A Nanobody on an Alanine-Rich Helical Face of an NTF2 Family Protein

The surface covered here is mostly helical and lined with small side chains. Alanines give it shallow, greasy ground, serines and a glutamine offer hydrogen-bonding groups, and an aspartate in a neighboring loop supplies negative charge. It belongs to a nuclear transport factor 2 family protein from Microbispora rosea, and the binder is a nanobody, which reaches it with three loops, CDR1, CDR2 and CDR3. Every complex and every binding outcome described below was predicted by computation; none was measured.

Target sequence: MTTDNGSTDNGSIVRQALAALIATGDVDALASSLSDDFVHHRPDGTRTKADWLADVRAALVPLAGMQVEIRHLLADGDHVMMHSRRRLPGAGPEIAVVDIWRLDDGLIAEAWEIIEPVAEATGHLTWWEPAREGGLG
Starting nanobody sequence: QVQLQESGGGLVQPGGSLRLSCAASGFTFSPLGMRWYRQAPGEEREFVAFINLNNGKTNYADSVKGRFTISRDNGKNTLYLQMNSLKPEDTAVYFCVAKFDIDDRSWGQGTQVTVSS

This is the structural model for those sequences.
Amino acid sequence: MTTDNGSTDNGSIVRQALAALIATGDVDALASSLSDDFVHHRPDGTRTKADWLADVRAALVPLAGMQVEIRHLLADGDHVMMHSRRRLPGAGPEIAVVDIWRLDDGLIAEAWEIIEPVAEATGHLTWWEPAREGGLG
Amino acid sequence: QVQLQESGGGLVQPGGSLRLSCAASGFTFSPLGMRWYRQAPGEEREFVAFINLNNGKTNYADSVKGRFTISRDNGKNTLYLQMNSLKPEDTAVYFCVAKFDIDDRSWGQGTQVTVSS
């Protein structure tokens, strides 16, 4: 982002909504940043706005204190891509995450999320091999 | 330490207007949403109004919709509640509220609004 566009900047909208959620757990405020027809995609399925918000709310306690390091945040047109590392406190589990967000009229309308557990990442390099001990499920 | 300071309460006749203010300070990051709640004597605290500080979207309790307007100043940490067409039922202590932690809400001390003839 090369221009300070304040509150209408799609990258800033996404960054601020997620930072506030992580810091405060205010899921109702998060909901006000999403469009009414918001959908959230993962490789294993799609969630409606209501179902996704319920999942987020259920995760607040188990993810308390999660540290997030944003490695890349790229905005182009309607889409924002965020690549991050997330780790639970102490020597807890770590994941690499890619989130892609589509915004419409300043609201987050659609999301795609890919999560890679770091501890399992080496085994995933041979994803083409038949499932023998814990392959792709 | 987050501090929320309400002002603007007072005694007003039915049909009158008041504007409440809330100054927020002492935080290292802004919350995404801020709210007004109120508590009448012997009652539980009830939701009045909400504003998303990032996009300005608002929501109101049915009992105040059309009469109350939540707003904030541009680039400042001051929250307002404009109250018009006040009724005796609006008599309460009004609190501004923000959430800065998963387990905690920060509340102001409240400001008294009394609507009586």

Numbering runs sequentially along each chain. In the starting model, CDR1 placed binder Phe29 against target Ala23 and Thr24, Leu32 against Ala20 and Ala29, and Arg35 in a salt bridge with Asp26. From CDR2, binder Phe50 covered target Ala29 and Ser32, Asn52 hydrogen-bonded to Ser32 and Ser33, Asn54 lay on Gln16, Asn55 hydrogen-bonded to the backbone of Ser32, and Lys57 lay along Leu107. From CDR3, Lys99 met Thr24 and Asp26, and Ile102 met Thr24. This design was the first incumbent.

1. The candidate carried p.Arg35Leu/p.Lys99Arg. In the incumbent, CDR1 Arg35 formed the salt bridge with target Asp26, while CDR3 Lys99 rested on target Thr24 and Asp26. The result was a large predicted loss, and the incumbent stood. Neither new side chain could be placed reliably. Leucine cannot pair with an aspartate's charge, which may have contributed, though the two mutations were not separated.

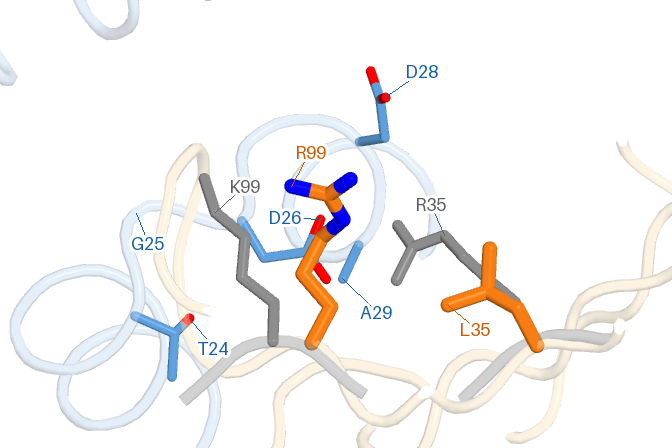
Binder p.Arg35Leu/p.Lys99Arg laid onto the earlier pose, with old side chains gray, new ones orange and target residues, including Asp26 and Thr24, blue. Only one of the repeated predictions is pictured each time, with dashes for its possible hydrogen bonds; only those that persist from model to model count as bonds in the text.

2. Next came p.Leu32Phe/p.Arg35Tyr/p.Asp101Glu. CDR1 Leu32 had been packed against target Ala20 and Ala29, Arg35 was paired with target Asp26, and CDR3 Asp101 only grazed Ala23 and Thr24. The candidate was far inferior by the score, so the incumbent was kept. The model offered no dependable contacts for the three replacements. Tyrosine, like leucine before it, lacks the positive charge that faced Asp26; that is a plausible part of the loss, not an isolated cause.

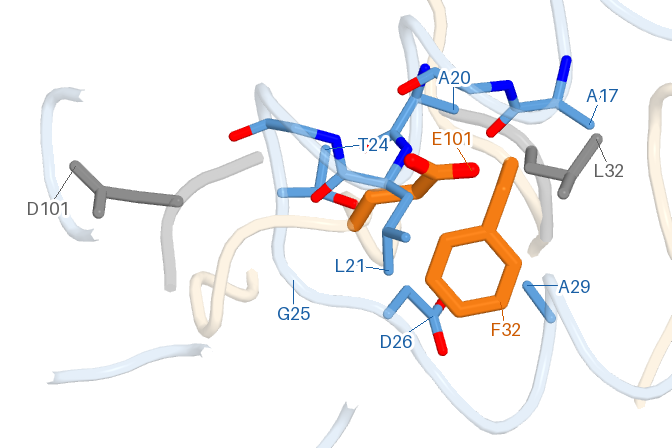
Binder p.Leu32Phe and p.Asp101Glu laid onto the earlier pose, near target Ala20, Ala29 and Thr24.

3. This candidate combined p.Phe29Tyr/p.Lys99Phe/p.Ile102Phe. CDR1 Phe29 had covered target Ala23 and Thr24; in CDR3, Lys99 touched Thr24 and Asp26, and Ile102 touched Thr24. The predicted effect was negative, though not among the most severe, and the incumbent remained. None of the new side chains had a trustworthy position. Losing the lysine's positive charge beside target Asp26 may have hurt, but the three mutations cannot be told apart.

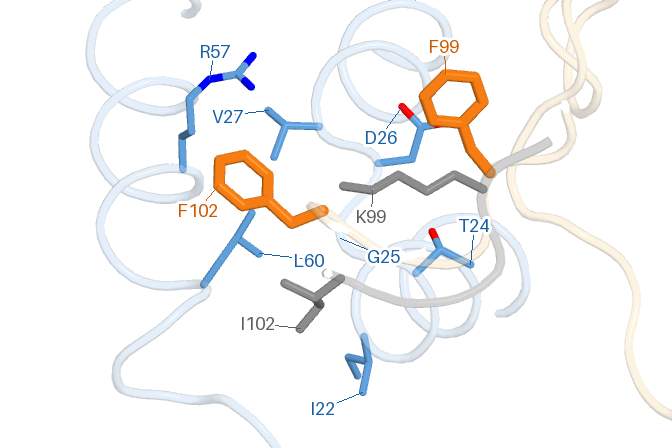
Binder p.Lys99Phe and p.Ile102Phe laid onto the earlier pose, near target Thr24, Asp26 and Leu60.

4. The mutations were p.Phe100Val/p.Asp101Ser, both in CDR3. The original Phe100 and Asp101 each made only slight contact with target Ala23 and Thr24. A predicted gain followed, and the double mutant became the incumbent. Val100 and Ser101 still only skimmed the same two residues, but binder Lys99 now also lay against target Gly25, and Ile102 reached Ala64. Removing a negative charge from the neighborhood of target Asp26 may have helped; the pair's separate contributions are unknown.

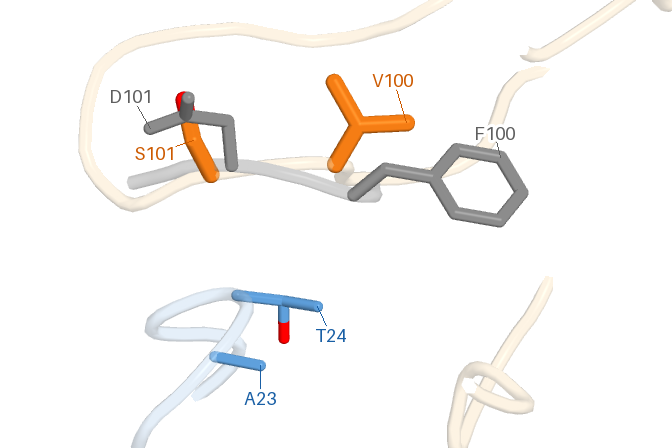
Binder p.Phe100Val/p.Asp101Ser beside target Ala23 and Thr24.

5. The candidate bore p.Lys99Leu/p.Ser101Asp, the second restoring the starting residue. In the incumbent, CDR3 Lys99 rested on target Gly25 and Asp26, and Ser101 grazed Ala23 and Thr24. By prediction it was far inferior, and the incumbent held. No reliable contacts emerged for either new residue. Both mutations made the loop's charge less favorable toward target Asp26, which is a likely but unproven explanation.

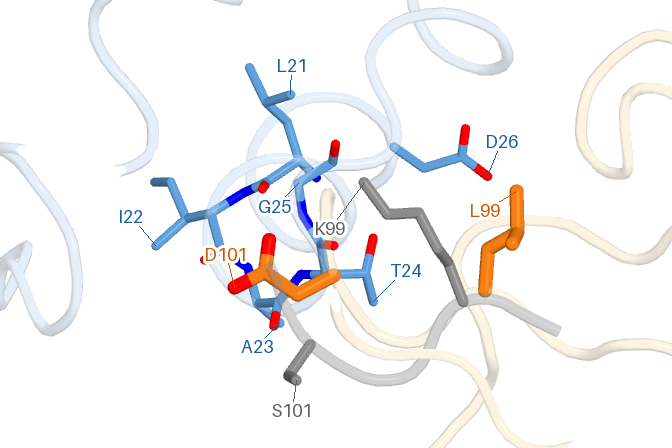
Binder p.Lys99Leu/p.Ser101Asp laid onto the earlier pose, near target Thr24, Gly25 and Asp26.

6. Here p.Lys57Arg was the only mutation. CDR2 Lys57 had lain along target Leu107, a contact made by the length of its chain. Despite the conserved charge, the outcome was a large predicted loss, and the incumbent was retained. Arg57 could not be positioned with confidence. Its bulkier end group may have suited the site poorly.

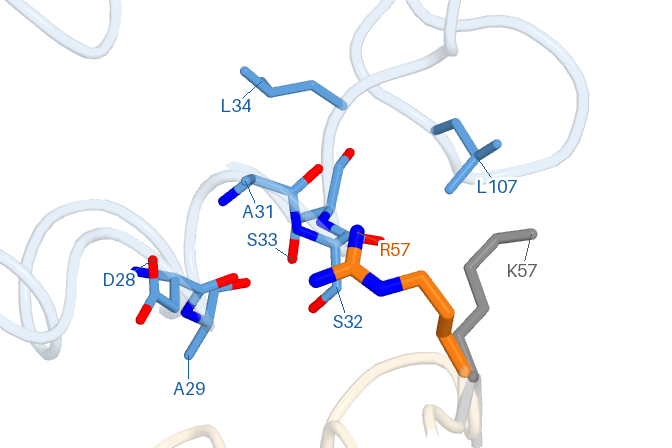
Binder p.Lys57Arg laid onto the earlier pose, near target Leu107 and Ser32.

7. The single mutation p.Lys99Thr replaced the CDR3 lysine that rested on target Gly25 and Asp26. The predicted effect was strongly negative, leaving the incumbent in place. The model did not settle on contacts for Thr99. Because nothing else changed, this loss belongs to position 99: threonine is shorter and uncharged, and probably replaced neither the lysine's reach nor its attraction to Asp26.

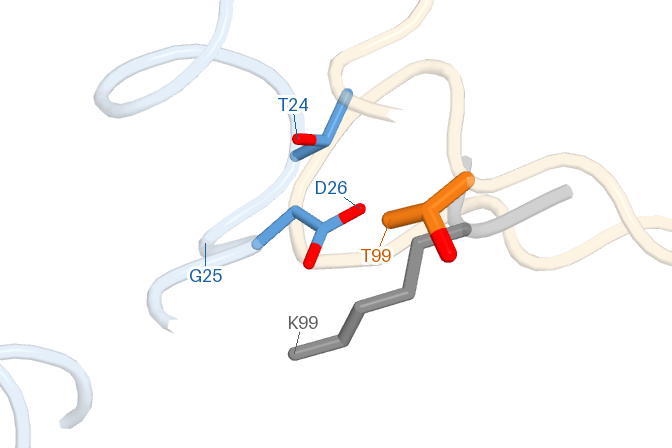
Binder p.Lys99Thr laid onto the earlier pose, near target Thr24, Gly25 and Asp26.

8. Position 57 changed again, this time through p.Lys57Phe. The incumbent's CDR2 lysine was still packed along target Leu107, a greasy partner. The candidate was far inferior by the score and was not carried forward. Phe57 had no dependable placement. Like arginine, phenylalanine is bulkier at its end than lysine, so limited room is one inference that fits both variants.

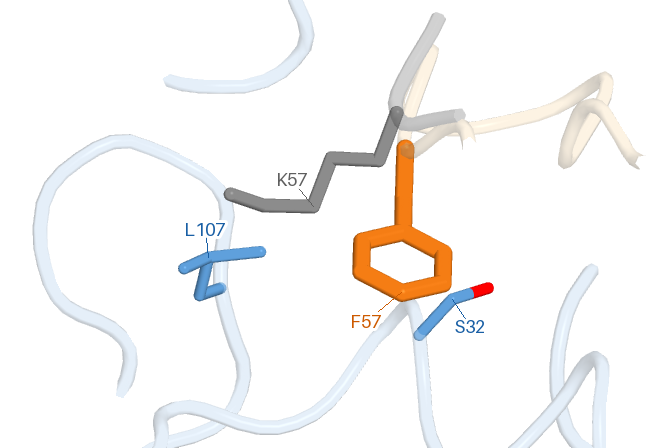
Binder p.Lys57Phe laid onto the earlier pose, near target Ser32 and Leu107.

9. The mutation p.Asn52Ser shortened a CDR2 side chain that hydrogen-bonded to target Ser32 and Ser33. A large predicted loss resulted, and the incumbent stayed. No credible contact set was obtained for Ser52. Serine can hydrogen-bond too, but its side chain is smaller than asparagine's and may not have spanned both partners.

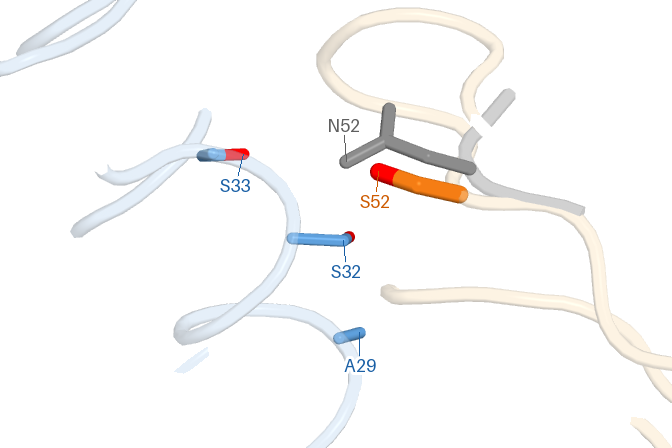
Binder p.Asn52Ser laid onto the earlier pose, near target Ala29, Ser32 and Ser33.

10. Two CDR3 mutations were joined in p.Lys99Arg/p.Val100His. The incumbent's Lys99 touched target Gly25 and Asp26, while Val100 made marginal contact with Ala23 and Thr24. The model predicted a far weaker binder, so the incumbent was unchanged. Both replacements lacked a reliable pose. Arginine kept the positive charge, so charge alone was evidently not enough to rescue this combination; which mutation did the harm is unresolved.

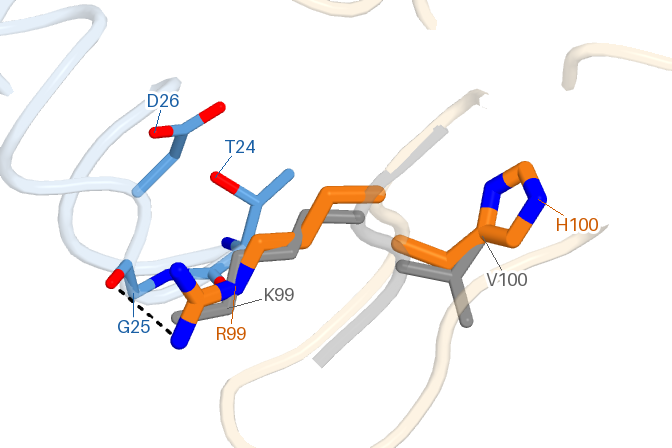
Binder p.Lys99Arg/p.Val100His near target Thr24, Gly25 and Asp26.

11. In CDR1, p.Ser30Arg replaced a small polar residue that merely brushed target Ala20. The candidate was superior by the score and became the incumbent. Arg30 likewise only brushed Ala20, and binder Phe29 lost its contact with target Thr24. The gain is therefore attributable to this mutation, but the contacts do not explain it.

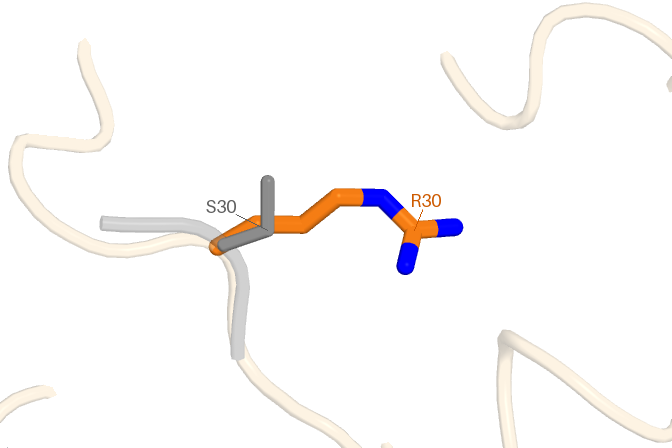
Binder p.Ser30Arg, with no target residue close enough to be drawn.

12. The candidate carried p.Phe50Trp in CDR2, where Phe50 covered target Ala29 and Ser32. It suffered a large predicted loss, and the incumbent persisted. Yet Trp50 still packed against the same two residues, and binder Asn52 gained a hydrogen bond to the backbone of Ala29. The listed contacts offer no explanation; tryptophan's larger ring system may have been poorly accommodated.

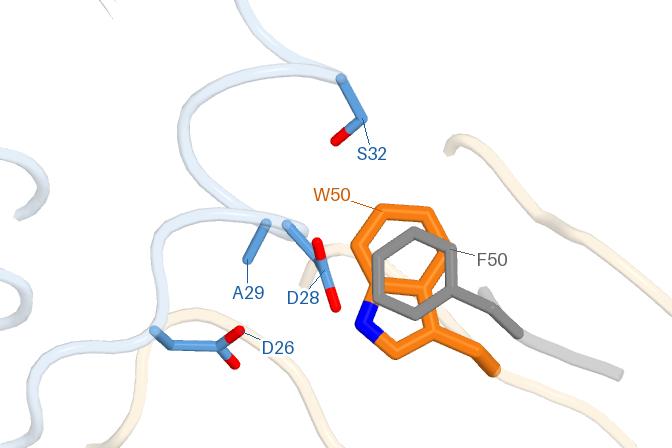
Binder p.Phe50Trp near target Ala29, Ser32 and Asp28.

13. Two greasy residues changed in p.Leu32Ile/p.Phe50Leu. CDR1 Leu32 was packed on target Ala29, and CDR2 Phe50 on Ala29 and Ser32. The predicted effect was strongly negative, and the incumbent was kept. Neither replacement was placed with confidence. Both remained hydrophobic, so greasiness alone did not suffice; losing the aromatic ring at position 50 may have mattered.

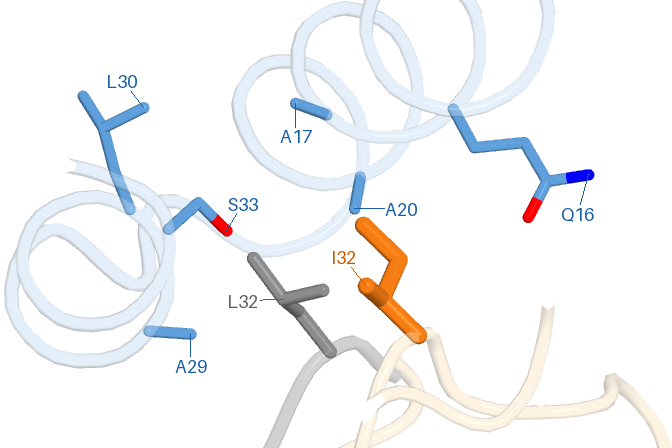
Binder p.Leu32Ile near target Ala17, Ala20 and Ala29.

14. The mutation p.Ile102Val trimmed a CDR3 side chain whose residue also joined target Thr24 through a backbone-to-backbone hydrogen bond. The predicted binding was essentially unchanged, and the incumbent was retained. Val102 kept that hydrogen bond. Valine is only slightly smaller and equally hydrophobic, which probably accounts for the neutrality.

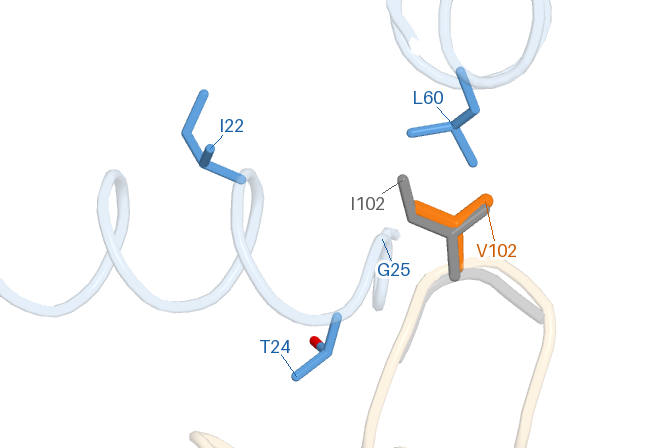
Binder p.Ile102Val near target Thr24, Gly25 and Leu60.

15. With p.Asn52Tyr, the CDR2 asparagine that hydrogen-bonded to target Ser32 and Ser33 gave way to a large aromatic residue. The candidate fell far behind the incumbent in the predictions and was dropped. Tyr52 had no trustworthy contacts. Serine was smaller than asparagine and tyrosine larger, so the site appears sensitive to size as well as polarity.

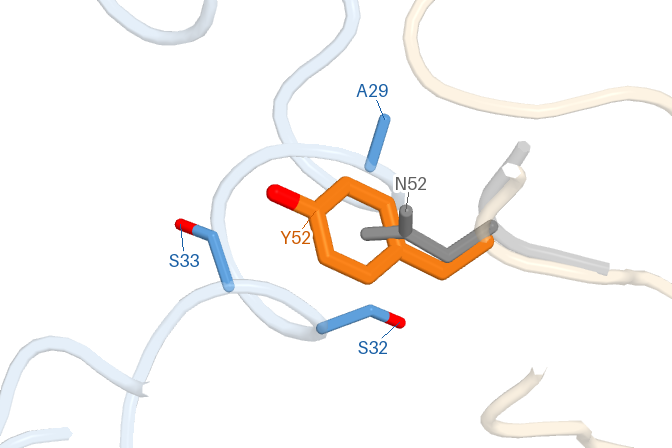
Binder p.Asn52Tyr near target Ala29, Ser32 and Ser33.

16. This candidate joined p.Phe29Ile/p.Asn54Leu/p.Ile102Val. CDR1 Phe29 packed on target Ala23, CDR2 Asn54 hydrogen-bonded to Gln16, and CDR3 Ile102 held its backbone bond to Thr24. A predicted gain made the triple mutant the incumbent. Ile29 packed on Ala19 and Ala23, Leu54 on Ile13 and Gln16, and Val102 kept its bond. Added hydrophobic contact may explain the improvement. Since p.Ile102Val was neutral alone, the other two are the likelier contributors, but they were not separated.

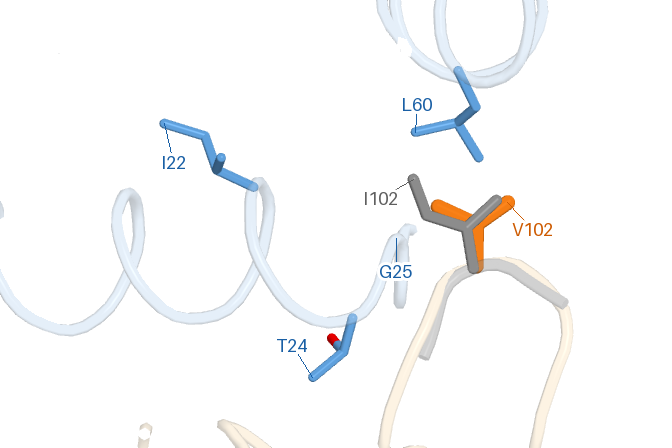
Binder p.Ile102Val near target Thr24, Gly25 and Leu60.

17. The mutations were p.Pro31Leu/p.Val102Ser. CDR1 Pro31 scarcely met target Ala20, and CDR3 Val102 shared the backbone hydrogen bond with Thr24. The outcome was a predicted loss, and the incumbent stood. Leu31 skimmed Ala20 and Thr24, and Ser102 preserved the backbone bond. Binder Arg30 gained packing and a hydrogen bond with Gln16, and Leu32 gained Leu30, but Ile29 lost Ala19 and Leu32 lost Ala17. These mixed changes do not settle the cause.

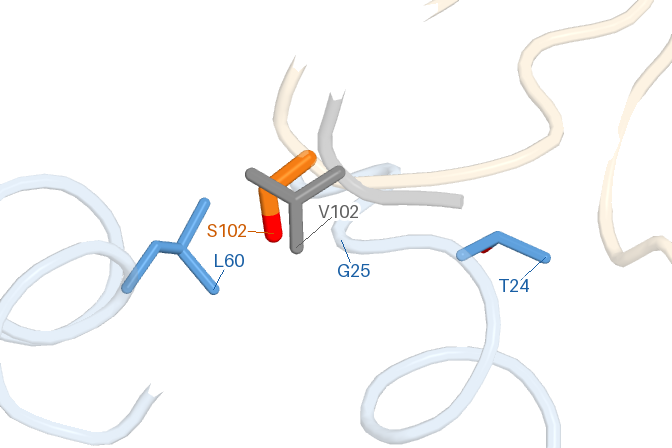
Binder p.Val102Ser near target Thr24, Gly25 and Leu60.

18. The candidate carried p.Ile29Val, altering the CDR1 residue packed on target Ala19 and Ala23. Its predicted binding was on a par with the incumbent's, which was therefore kept. Val29 held both contacts, consistent with a small aliphatic side chain being sufficient there.

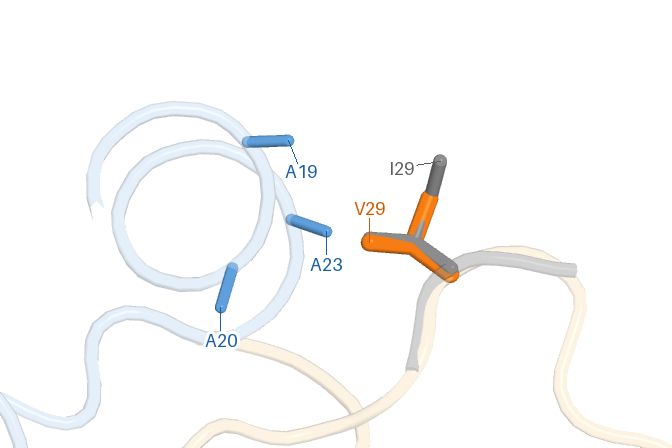
Binder p.Ile29Val near target Ala19, Ala20 and Ala23.

The best design overall was thus the triple mutant built on the earlier gains, predicted to be far superior to the starting nanobody. It carried p.Phe29Ile/p.Ser30Arg/p.Asn54Leu/p.Phe100Val/p.Asp101Ser/p.Ile102Val.

Final nanobody sequence: QVQLQESGGGLVQPGGSLRLSCAASGFTIRPLGMRWYRQAPGEEREFVAFINLLNGKTNYADSVKGRFTISRDNGKNTLYLQMNSLKPEDTAVYFCVAKVSVDDRSWGQGTQVTVSS

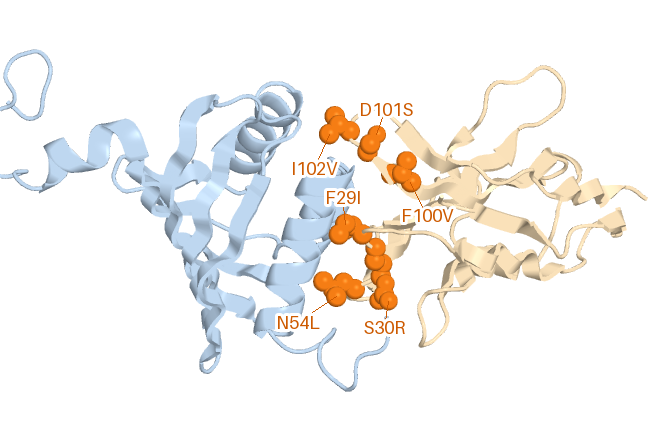
The whole final complex, with the target pale blue, the binder pale orange and the side chains that differ from the start shown as orange spheres.

What this target wants, according to the predictions, is a binder that matches small hydrophobic ground while keeping a few exact polar contacts. The clearest requirements are in CDR2 and CDR3. Binder position 52 favored asparagine, facing target Ser32 and Ser33; serine and tyrosine each failed alone. Position 57 favored lysine along Leu107, over both arginine and phenylalanine. Position 99 favored lysine near Thr24 and Asp26: threonine failed alone, while arginine, leucine and phenylalanine failed only in combinations. Position 50 favored phenylalanine on Ala29 and Ser32; tryptophan was poor alone, and leucine was tested only with another mutation.

In CDR1, the predictions favored keeping Arg35 opposite Asp26 and Leu32 against the alanines, although every replacement at these positions came with others. Position 29 accepted isoleucine or valine on Ala19 and Ala23. Arginine at position 30 was favored for reasons the contacts leave open. Leucine at position 54, on Ile13 and Gln16, belonged to an improved combination, as did valine at 100 and serine at 101. Position 102 tolerated isoleucine or valine while its backbone bonded to Thr24.

The predictions therefore advise against exchanging the key asparagine or lysines even for similar residues, enlarging Phe50, or, more tentatively, removing positive charge near Asp26 or adding negative charge beside it. They also caution that preserved contacts do not guarantee preserved predicted binding.